Scientist: The target is a cupin type-1 domain-containing protein: MAMESITDKDKDIPYGIVDLPQVSTPVRHVEKYWGNMTSIFEDGNFTVKRIFMKAGSQSSLEYHVKKREMYFIESGSLKVGVRIGRGTNKSVFLQKGDIFHIDPGLMHMRIAPEDVVIIEVSSRDDDGDSHIVEDGKKYKHIEVDD

The starting design is a 64-residue minibinder: DEAEEAAKKFAKIFSNFDREMLKGLLKVMKAFLKRLEKVELDPDDENFKEALKYAIKYAEEALQ

This is the structural model for those sequences.
Amino acid sequence: MAMESITDKDKDIPYGIVDLPQVSTPVRHVEKYWGNMTSIFEDGNFTVKRIFMKAGSQSSLEYHVKKREMYFIESGSLKVGVRIGRGTNKSVFLQKGDIFHIDPGLMHMRIAPEDVVIIEVSSRDDDGDSHIVEDGKKYKHIEVDD
Amino acid sequence: DEAEEAAKKFAKIFSNFDREMLKGLLKVMKAFLKRLEKVELDPDDENFKEALKYAIKYAEEALQ
């Protein structure tokens, strides 16, 4: 029969495309008060995110029970605040090209002295595995600076 | 295997990255693999490590 109409389940694909690109990896974008996160890849036990933080912002202090993650500073700079138990906060300064790993249990927060882009590679990202120790929203306790 | 399939799906989007971003990603994945080879891992983390190995291989091929 002649091809005079598109009448099947292919209605969502433009008729006449001879070479349909296969782009299957979903990208999720999440807006945060400090910037945003874009999931570049997330499948199985393997996650890659692009994290942007605005100059002068900071994230919550949190830890993971299972998730292992590593940062790569793509542009800008980052101060990572870390805490071991009830001890004193410590910080590590990262410049473009630096890599920092975060093992399970390490309390960590991000502080952006300038706009920063971070590539995070991690194991499975599960919201139930994120435990907020201190909320980073600027109105509450971003600066438990005492 | 599941680790290889995850890495293959990831490799399909490498053409969307500019070369410098893919290099940065490769650097991170290699550093992560090196770290994980020195640590005792549970089965979930072993799967993550295997996925990293495949993803590194595919990223290196894309950068040739």
């Amino acid at each position: 029969m002649a091809m005079e109409s598109i009448t099947d389940k292919d209605k969502d694909i433009p008729y006449g495309i001879v070479d349909l690109p296969q782009v299957s990896t979903p990208v999720r974008h999440v807006e945060k008060y400090w910037g945003n996160m874009t999931s570049i890849f997330e499948d199985g036990n393997f996650t890659v995110k692009r994290i942007f933080m605005k100059a002068g912002s900071q994230s919550s202090l949190e830890y993971h029970v299972k998730k292992r993650e590593m940062y790569f500073i793509e542009s800008g700079s980052l101060k990572v605040g870390v805490r071991i138990g009830r001890g004193t906060n410590k910080s590590v300064f990262l410049q473009k090209g630096d890599i920092f790993h975060i093992d399970p249990g390490l309390m960590h927060m991000r502080i952006a002295p300038e706009d920063v882009v971070i590539i995070e590679v991690s194991s499975r990202d599960d919201d139930g595995d994120s435990h907020i120790v201190e909320d980073g929203k600027k109105y509450k306790h971003i600066e438990v600076d005492d | 295997d599941e680790a290889e399939e995850a890495a293959k799906k990831f490799a399909k989007i490498f053409s969307n990255f500019d070369r410098e971003m893919l290099k940065g990603l490769l650097k991170v994945m290699k550093a992560f693999l090196k770290r994980l080879e020195k640590v005792e891992l549970d089965p979930d983390d072993e799967n993550f490590k295997e996925a990293l190995k495949y993803a590194i291989k595919y990223a290196e091929e894309a950068l040739q």

Where do they meet?

Colleague: The binder's three helices lie against target strands carrying the hydrophobic I40, F41, F46, V48, M70, F72 and V121, alongside the charged D43 and R68. Every structure and effect on binding here is a computed estimate, not a measurement.

Scientist: The first candidate is L52A, in the binder's third helix, where leucine grazes target V121. Is that predicted to be favourable or unfavourable?

Colleague: Strongly unfavourable, with no reliable placement on the target. So light a contact hardly explains that; perhaps leucine also supports the binder's own core.

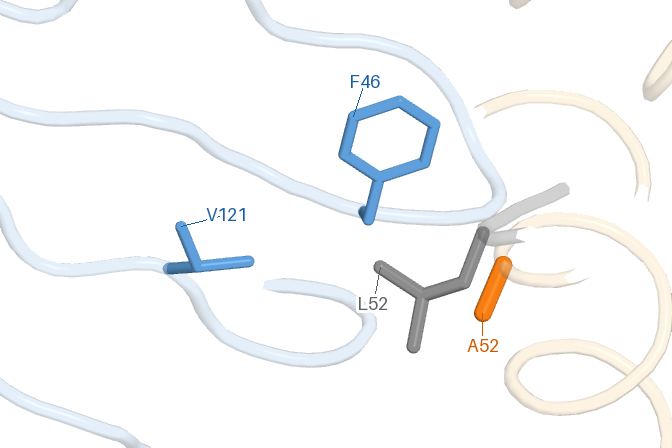
L52A near target F46 and V121, with the old side chain gray, the new one orange and target residues blue. In every panel, a dashed line is a polar contact in that particular model; the text goes by what most predictions agree on, which may be fewer bonds.

Scientist: Take K27Y/F48D. Binder K27 hydrogen-bonds to the target's G97 backbone and touches I99, while binder F48 rests on F46, S122 and S123. Is affinity predicted to rise or fall?

Colleague: It falls sharply, and no convincing complex emerges. Losing lysine's hydrogen bond or replacing a packed ring with a charge could each be responsible.

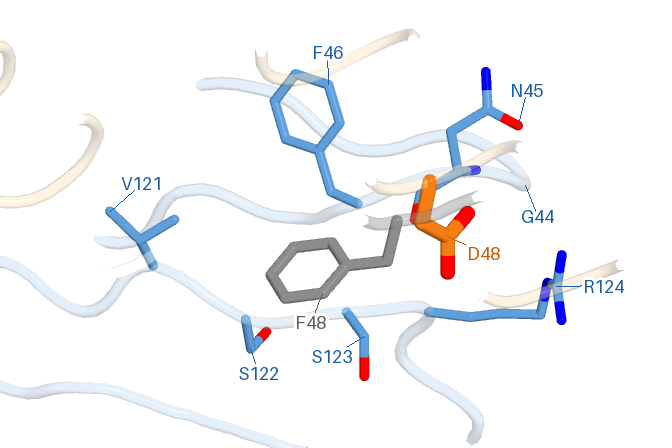
F48D beside target F46, S122 and S123.

Scientist: In helix two, M21 brushes target I40, E74 and I119, and V28 sits against M70, F72 and V121. After M21F/V28L, does predicted binding go down?

Colleague: No, it goes up, and this becomes the working design. F21 packs against target I40 and I119, while L28 keeps valine's partners and adds I99 and I119. Larger hydrophobic side chains probably fill this surface better, though the credit can't be divided.

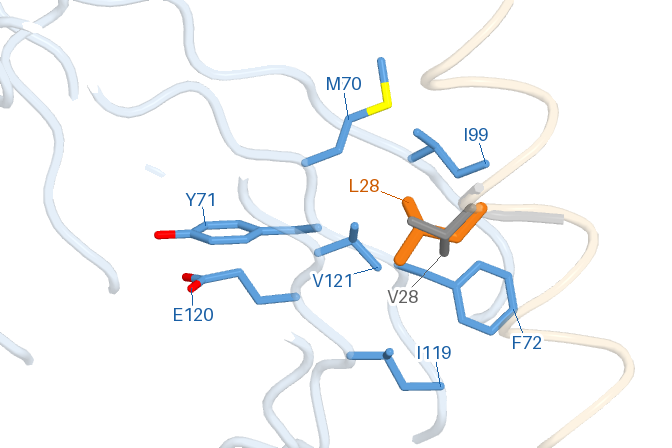
V28L among target M70, F72, I99, I119 and V121.

Scientist: True or false: L28M, replacing the leucine amid those five target residues, strengthens predicted binding.

Colleague: False; it gets much weaker, with no dependable binding arrangement. Methionine is hydrophobic too, but its flexible, unbranched chain may fill the space less snugly.

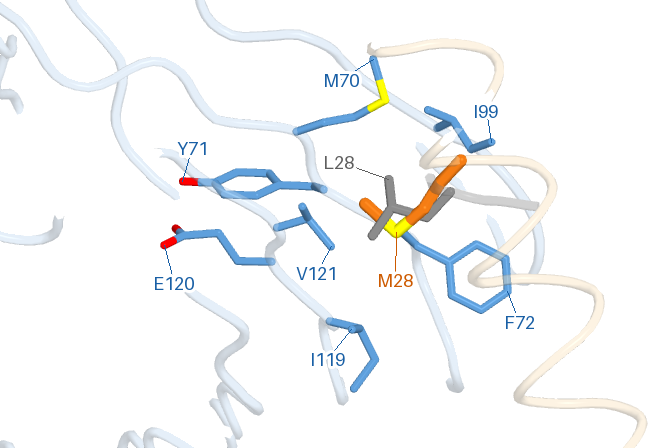
L28M with target M70, F72, I119 and V121.

Scientist: What about L28M/D42G, which also replaces a binder loop aspartate that skims target K66? Favourable or unfavourable in the prediction?

Colleague: Very unfavourable. This time M28 is placed against target M70, F72, I119, E120 and V121, but misses I99, and G42 makes no lasting contact. Glycine evidently doesn't make up for the methionine.

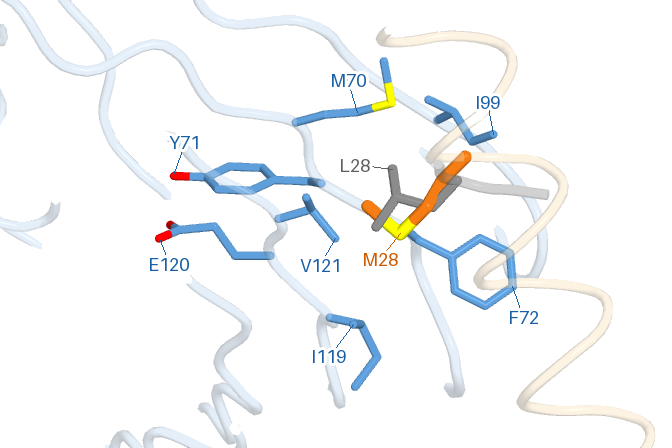
L28M, from the paired swap, near target M70, F72, E120 and V121.

Scientist: With L28Q at that same hydrophobic cluster, is affinity expected to be gained or lost?

Colleague: Lost, so leucine stays. Glutamine hydrogen-bonds to the target backbone at M70 and I119 and still touches M70, F72 and V121. Those bonds probably don't repay the cost of taking a polar amide out of water.

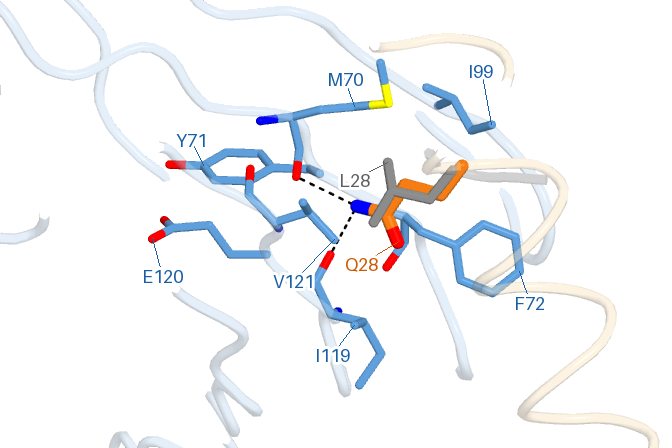
L28Q beside target M70, F72 and I119.

Scientist: In helix one, I13 lightly touches target I40 and F41, and N16 just reaches V23. Does I13V/N16D lower predicted binding?

Colleague: Yes, it goes down. Neither new residue holds a steady contact with the target. Valine may be too short, and aspartate's charge may suit a valine neighbour poorly, but the effects aren't separated.

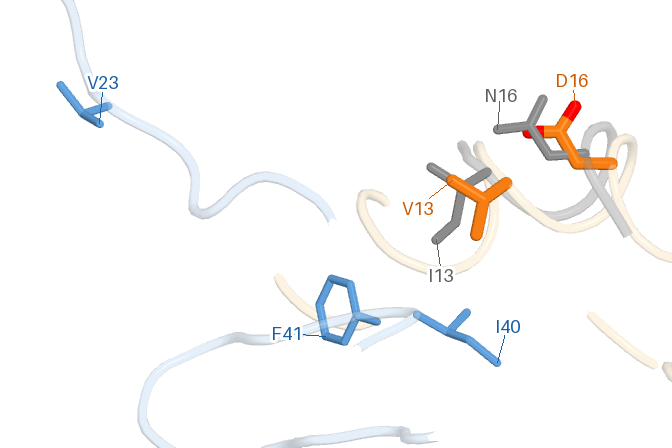
I13V/N16D near target V23, I40 and F41.

Scientist: True or false: L28I, putting an isomer against the target's M70 and F72 cluster, improves modelled binding.

Colleague: False; binding weakens. Isoleucine keeps every partner except target I99, and binder F48 loses V121. Branching closer to the backbone probably fits this spot, and the helix, less well. Shape seems to matter as well as hydrophobicity.

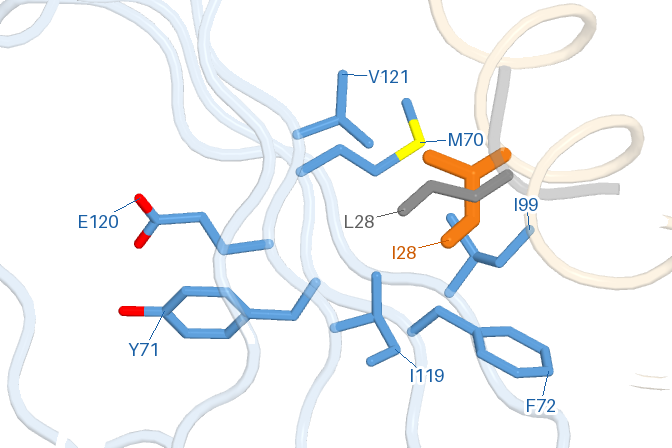
L28I among target M70, F72, I99 and V121.

Scientist: Then I13L, at the isoleucine that grazes target I40 and F41. Is the prediction favourable or unfavourable?

Colleague: Favourable, and it joins the working design. Leucine packs properly against target F41. Its bulk lies farther from the backbone, which plausibly helps it reach the ring.

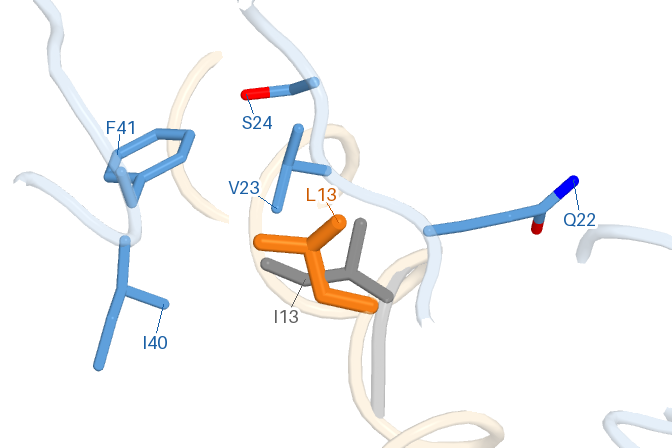
I13L near target I40 and F41, with the old binder laid onto the new pose.

Scientist: Binder F17, in a loop, leans on target I40, and F21 on I119. Does F17Y/F21V gain or lose predicted affinity?

Colleague: It loses a great deal. Y17 leaves I40 and only brushes target R50, E74 and I119, while V21 contacts F72 and E74 instead of I119. An added hydroxyl and a smaller neighbour may together disrupt the hydrophobic packing.

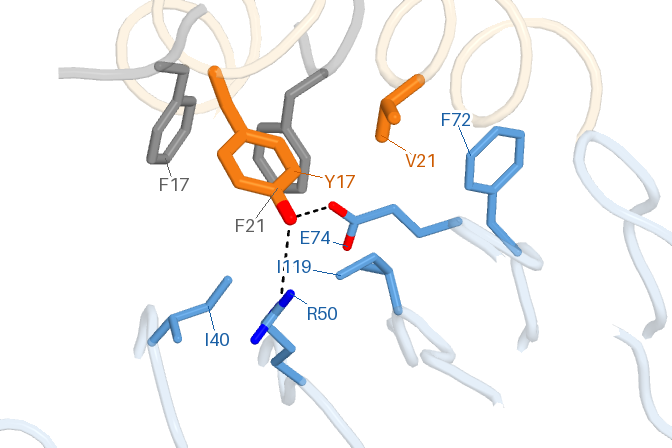
F17Y/F21V with target I40, R50, F72, E74 and I119.

Scientist: Binder F10 covers target F41, F46 and V48, and A31 touches M70 and I99. After F10N/A31T, is binding expected to drop?

Colleague: Yes, steeply, and the binder shifts. N10 merely grazes target P21 and S24, and binder K9 loses both F41 and its salt bridge to D43. T31 keeps alanine's partners. I suspect the lost hydrophobic ring, though threonine may contribute.

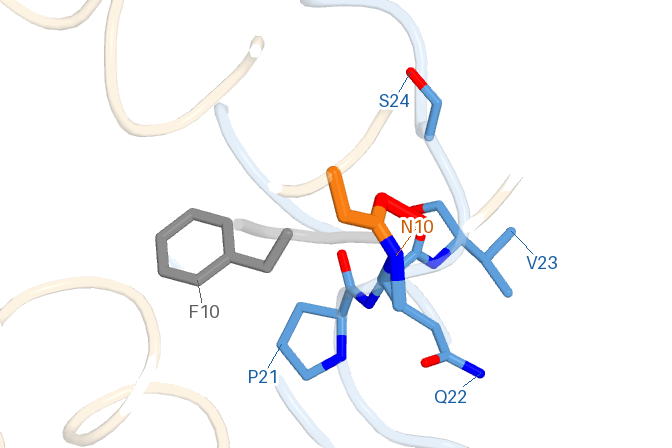
F10N near target P21 and S24, with the old binder laid onto the new pose.

Scientist: True or false: A31L alone, at the alanine facing target M70 and I99, strengthens predicted binding.

Colleague: False; it becomes far weaker. Leucine touches the same two residues and gains no partner. There may be room for only a small side chain, although the contacts alone don't show crowding.

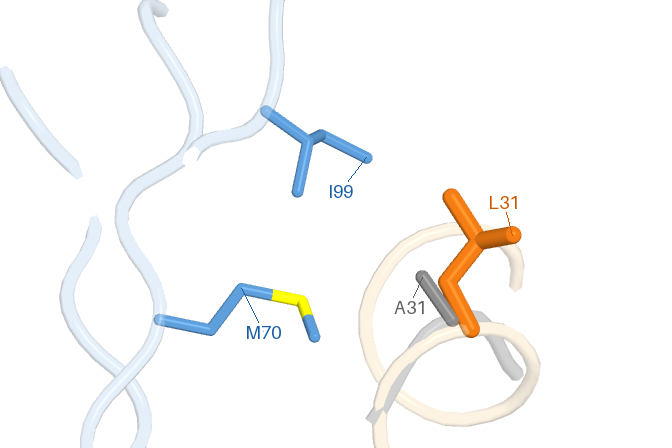
A31L against target M70 and I99.

Scientist: In the working design, A6 of helix one touches target N45. Would A6I be favourable or unfavourable?

Colleague: Favourable in the prediction, so it is carried forward. Isoleucine reaches target F41, D43 and F46, and binder L52 now meets F46 too. It probably covers aromatic surface that alanine leaves open.

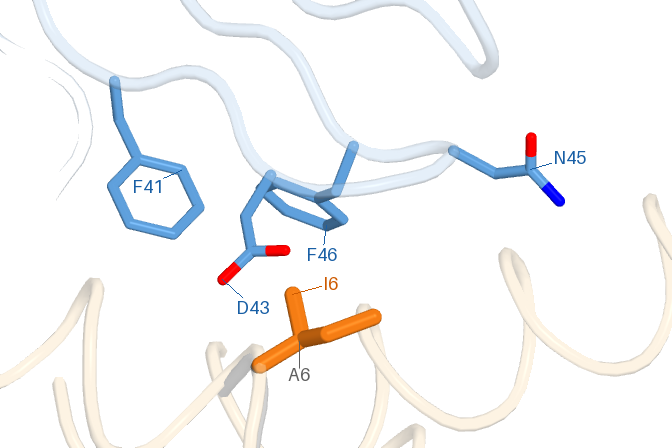
A6I with target F41, D43, N45 and F46.

Scientist: Consider I6H/L13Y. I6 has those three partners, and L13 now lies against target I40 and F41. Is modelled affinity gained or lost?

Colleague: Lost, by a wide margin. H6 hydrogen-bonds to target D43 and touches N45, but leaves both phenylalanines. Y13 keeps F41 and hydrogen-bonds to T25, while binder K9 loses its salt bridge. The new polar bonds seem a poor exchange for those contacts.

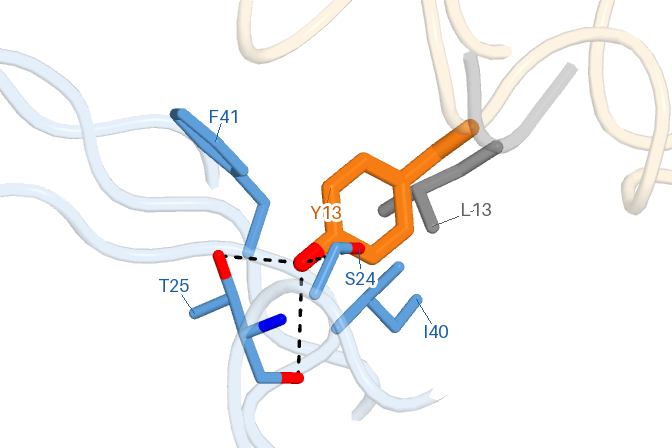
L13Y near target T25, I40 and F41.

Scientist: Binder F48 sits against target F46, V121, S122 and S123. Does predicted binding go down with F48Y?

Colleague: Yes, a long way. Tyrosine picks up target N45 but loses V121, and binder A51 comes off F46. The hydroxyl may displace the ring, which would fit a position that dislikes polar groups.

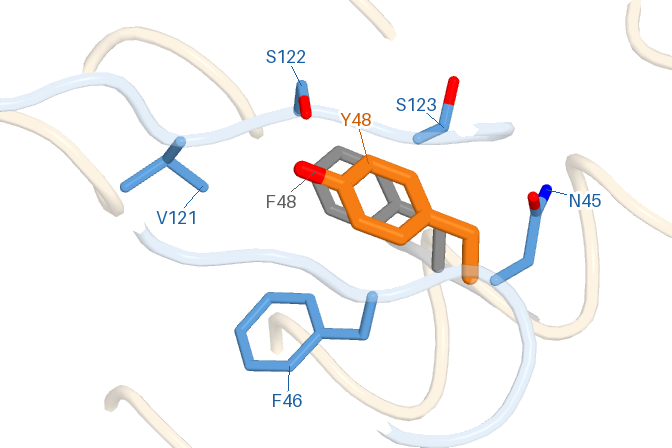
F48Y beside target N45, F46, V121, S122 and S123.

Scientist: Binder F32 lies across target R68, E69, M70 and V121, and D42 skims K66. True or false: F32R/D42E improves predicted binding.

Colleague: False; it is much worse, with no trustworthy docked structure. Arginine removes a packed ring and could repel target R68. That seems a likelier cause than lengthening the loop's acid, but neither swap is isolated.

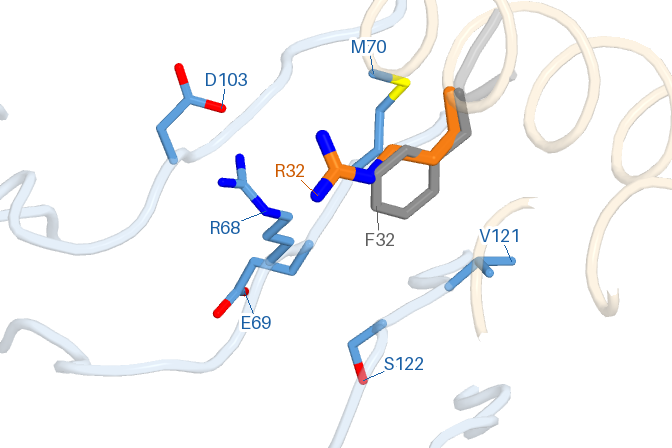
F32R near target R68, E69, M70 and V121, with the variant laid onto the earlier design's pose.

Scientist: Binder R35 touches target M70 and H101 and forms a salt bridge with D103, while A51 touches F46. Is R35E/A51T predicted to be favourable or unfavourable?

Colleague: Favourable, and both enter the working design. E35 keeps M70 and H101 but gives up the salt bridge, T51 stays on F46, and binder F32 gains H101. Threonine may cover F46 more fully, but the contacts don't clearly explain the gain or say which swap provides it.

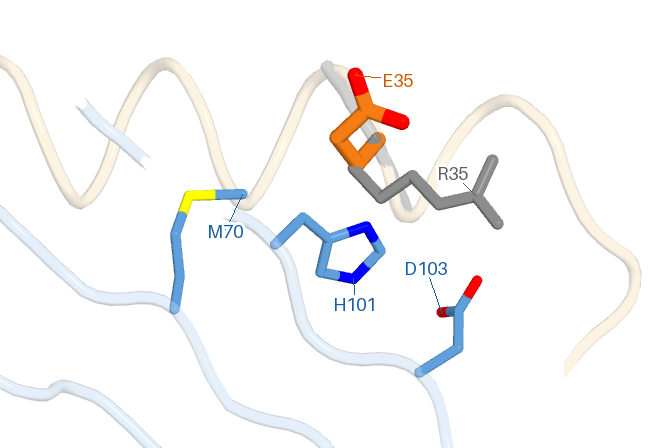
R35E with target M70, H101 and D103.

Scientist: And F10L, replacing the ring on target F41, F46 and V48? Does predicted affinity rise or fall?

Colleague: Neither; it is essentially unchanged, so F10 stays. Leucine keeps both target phenylalanines, and binder L25 picks up the V48 it leaves. Hydrophobic bulk seems to suffice here without an aromatic ring.

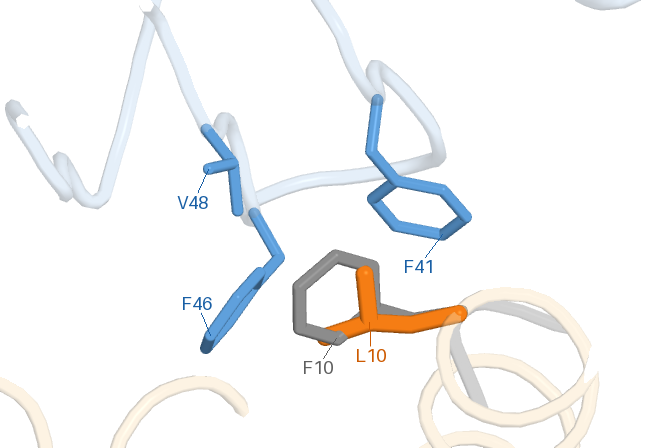
F10L against target F41, F46 and V48.

Scientist: Which design comes out best overall?

Colleague: The one carrying A6I/I13L/M21F/V28L/R35E/A51T. It is predicted to bind far better than the starting design, with a confidently modelled interface.

Its sequence is: DEAEEIAKKFAKLFSNFDREFLKGLLKLMKAFLKELEKVELDPDDENFKETLKYAIKYAEEALQ

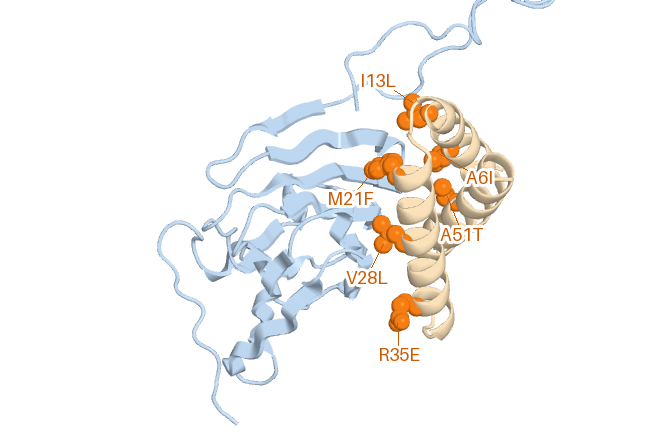
The whole final complex, with the target pale blue, the binder pale orange and side chains that differ from the start as orange spheres.

Scientist: So what does this target want from a binder?

Colleague: The predictions favour well-fitted hydrophobic cover across its strands. Around target I40, F41, F46 and V48, that means isoleucine at binder position 6, phenylalanine or leucine at 10, and leucine at 13, with F17 and F21 alongside. Against target M70, F72, I119 and V121, they favour leucine at 28, flanked by a small residue at 31 and phenylalanine at 32. In helix three, they favour keeping F48 and L52 on target F46, with T51 beside them.

At the polar edges, the best model keeps salt bridges from binder K9 to target D43 and binder D45 to target R68, plus binder K27's hydrogen bond to the G97 backbone. The bridge to target D103 appears dispensable.

The predictions argue against enlarging position 31, trimming 52 to alanine, adding a hydroxyl at 48, or replacing L28 even with a close relative. They also disfavour trading hydrophobic packing for new hydrogen bonds or charges, though much of that evidence comes from paired swaps.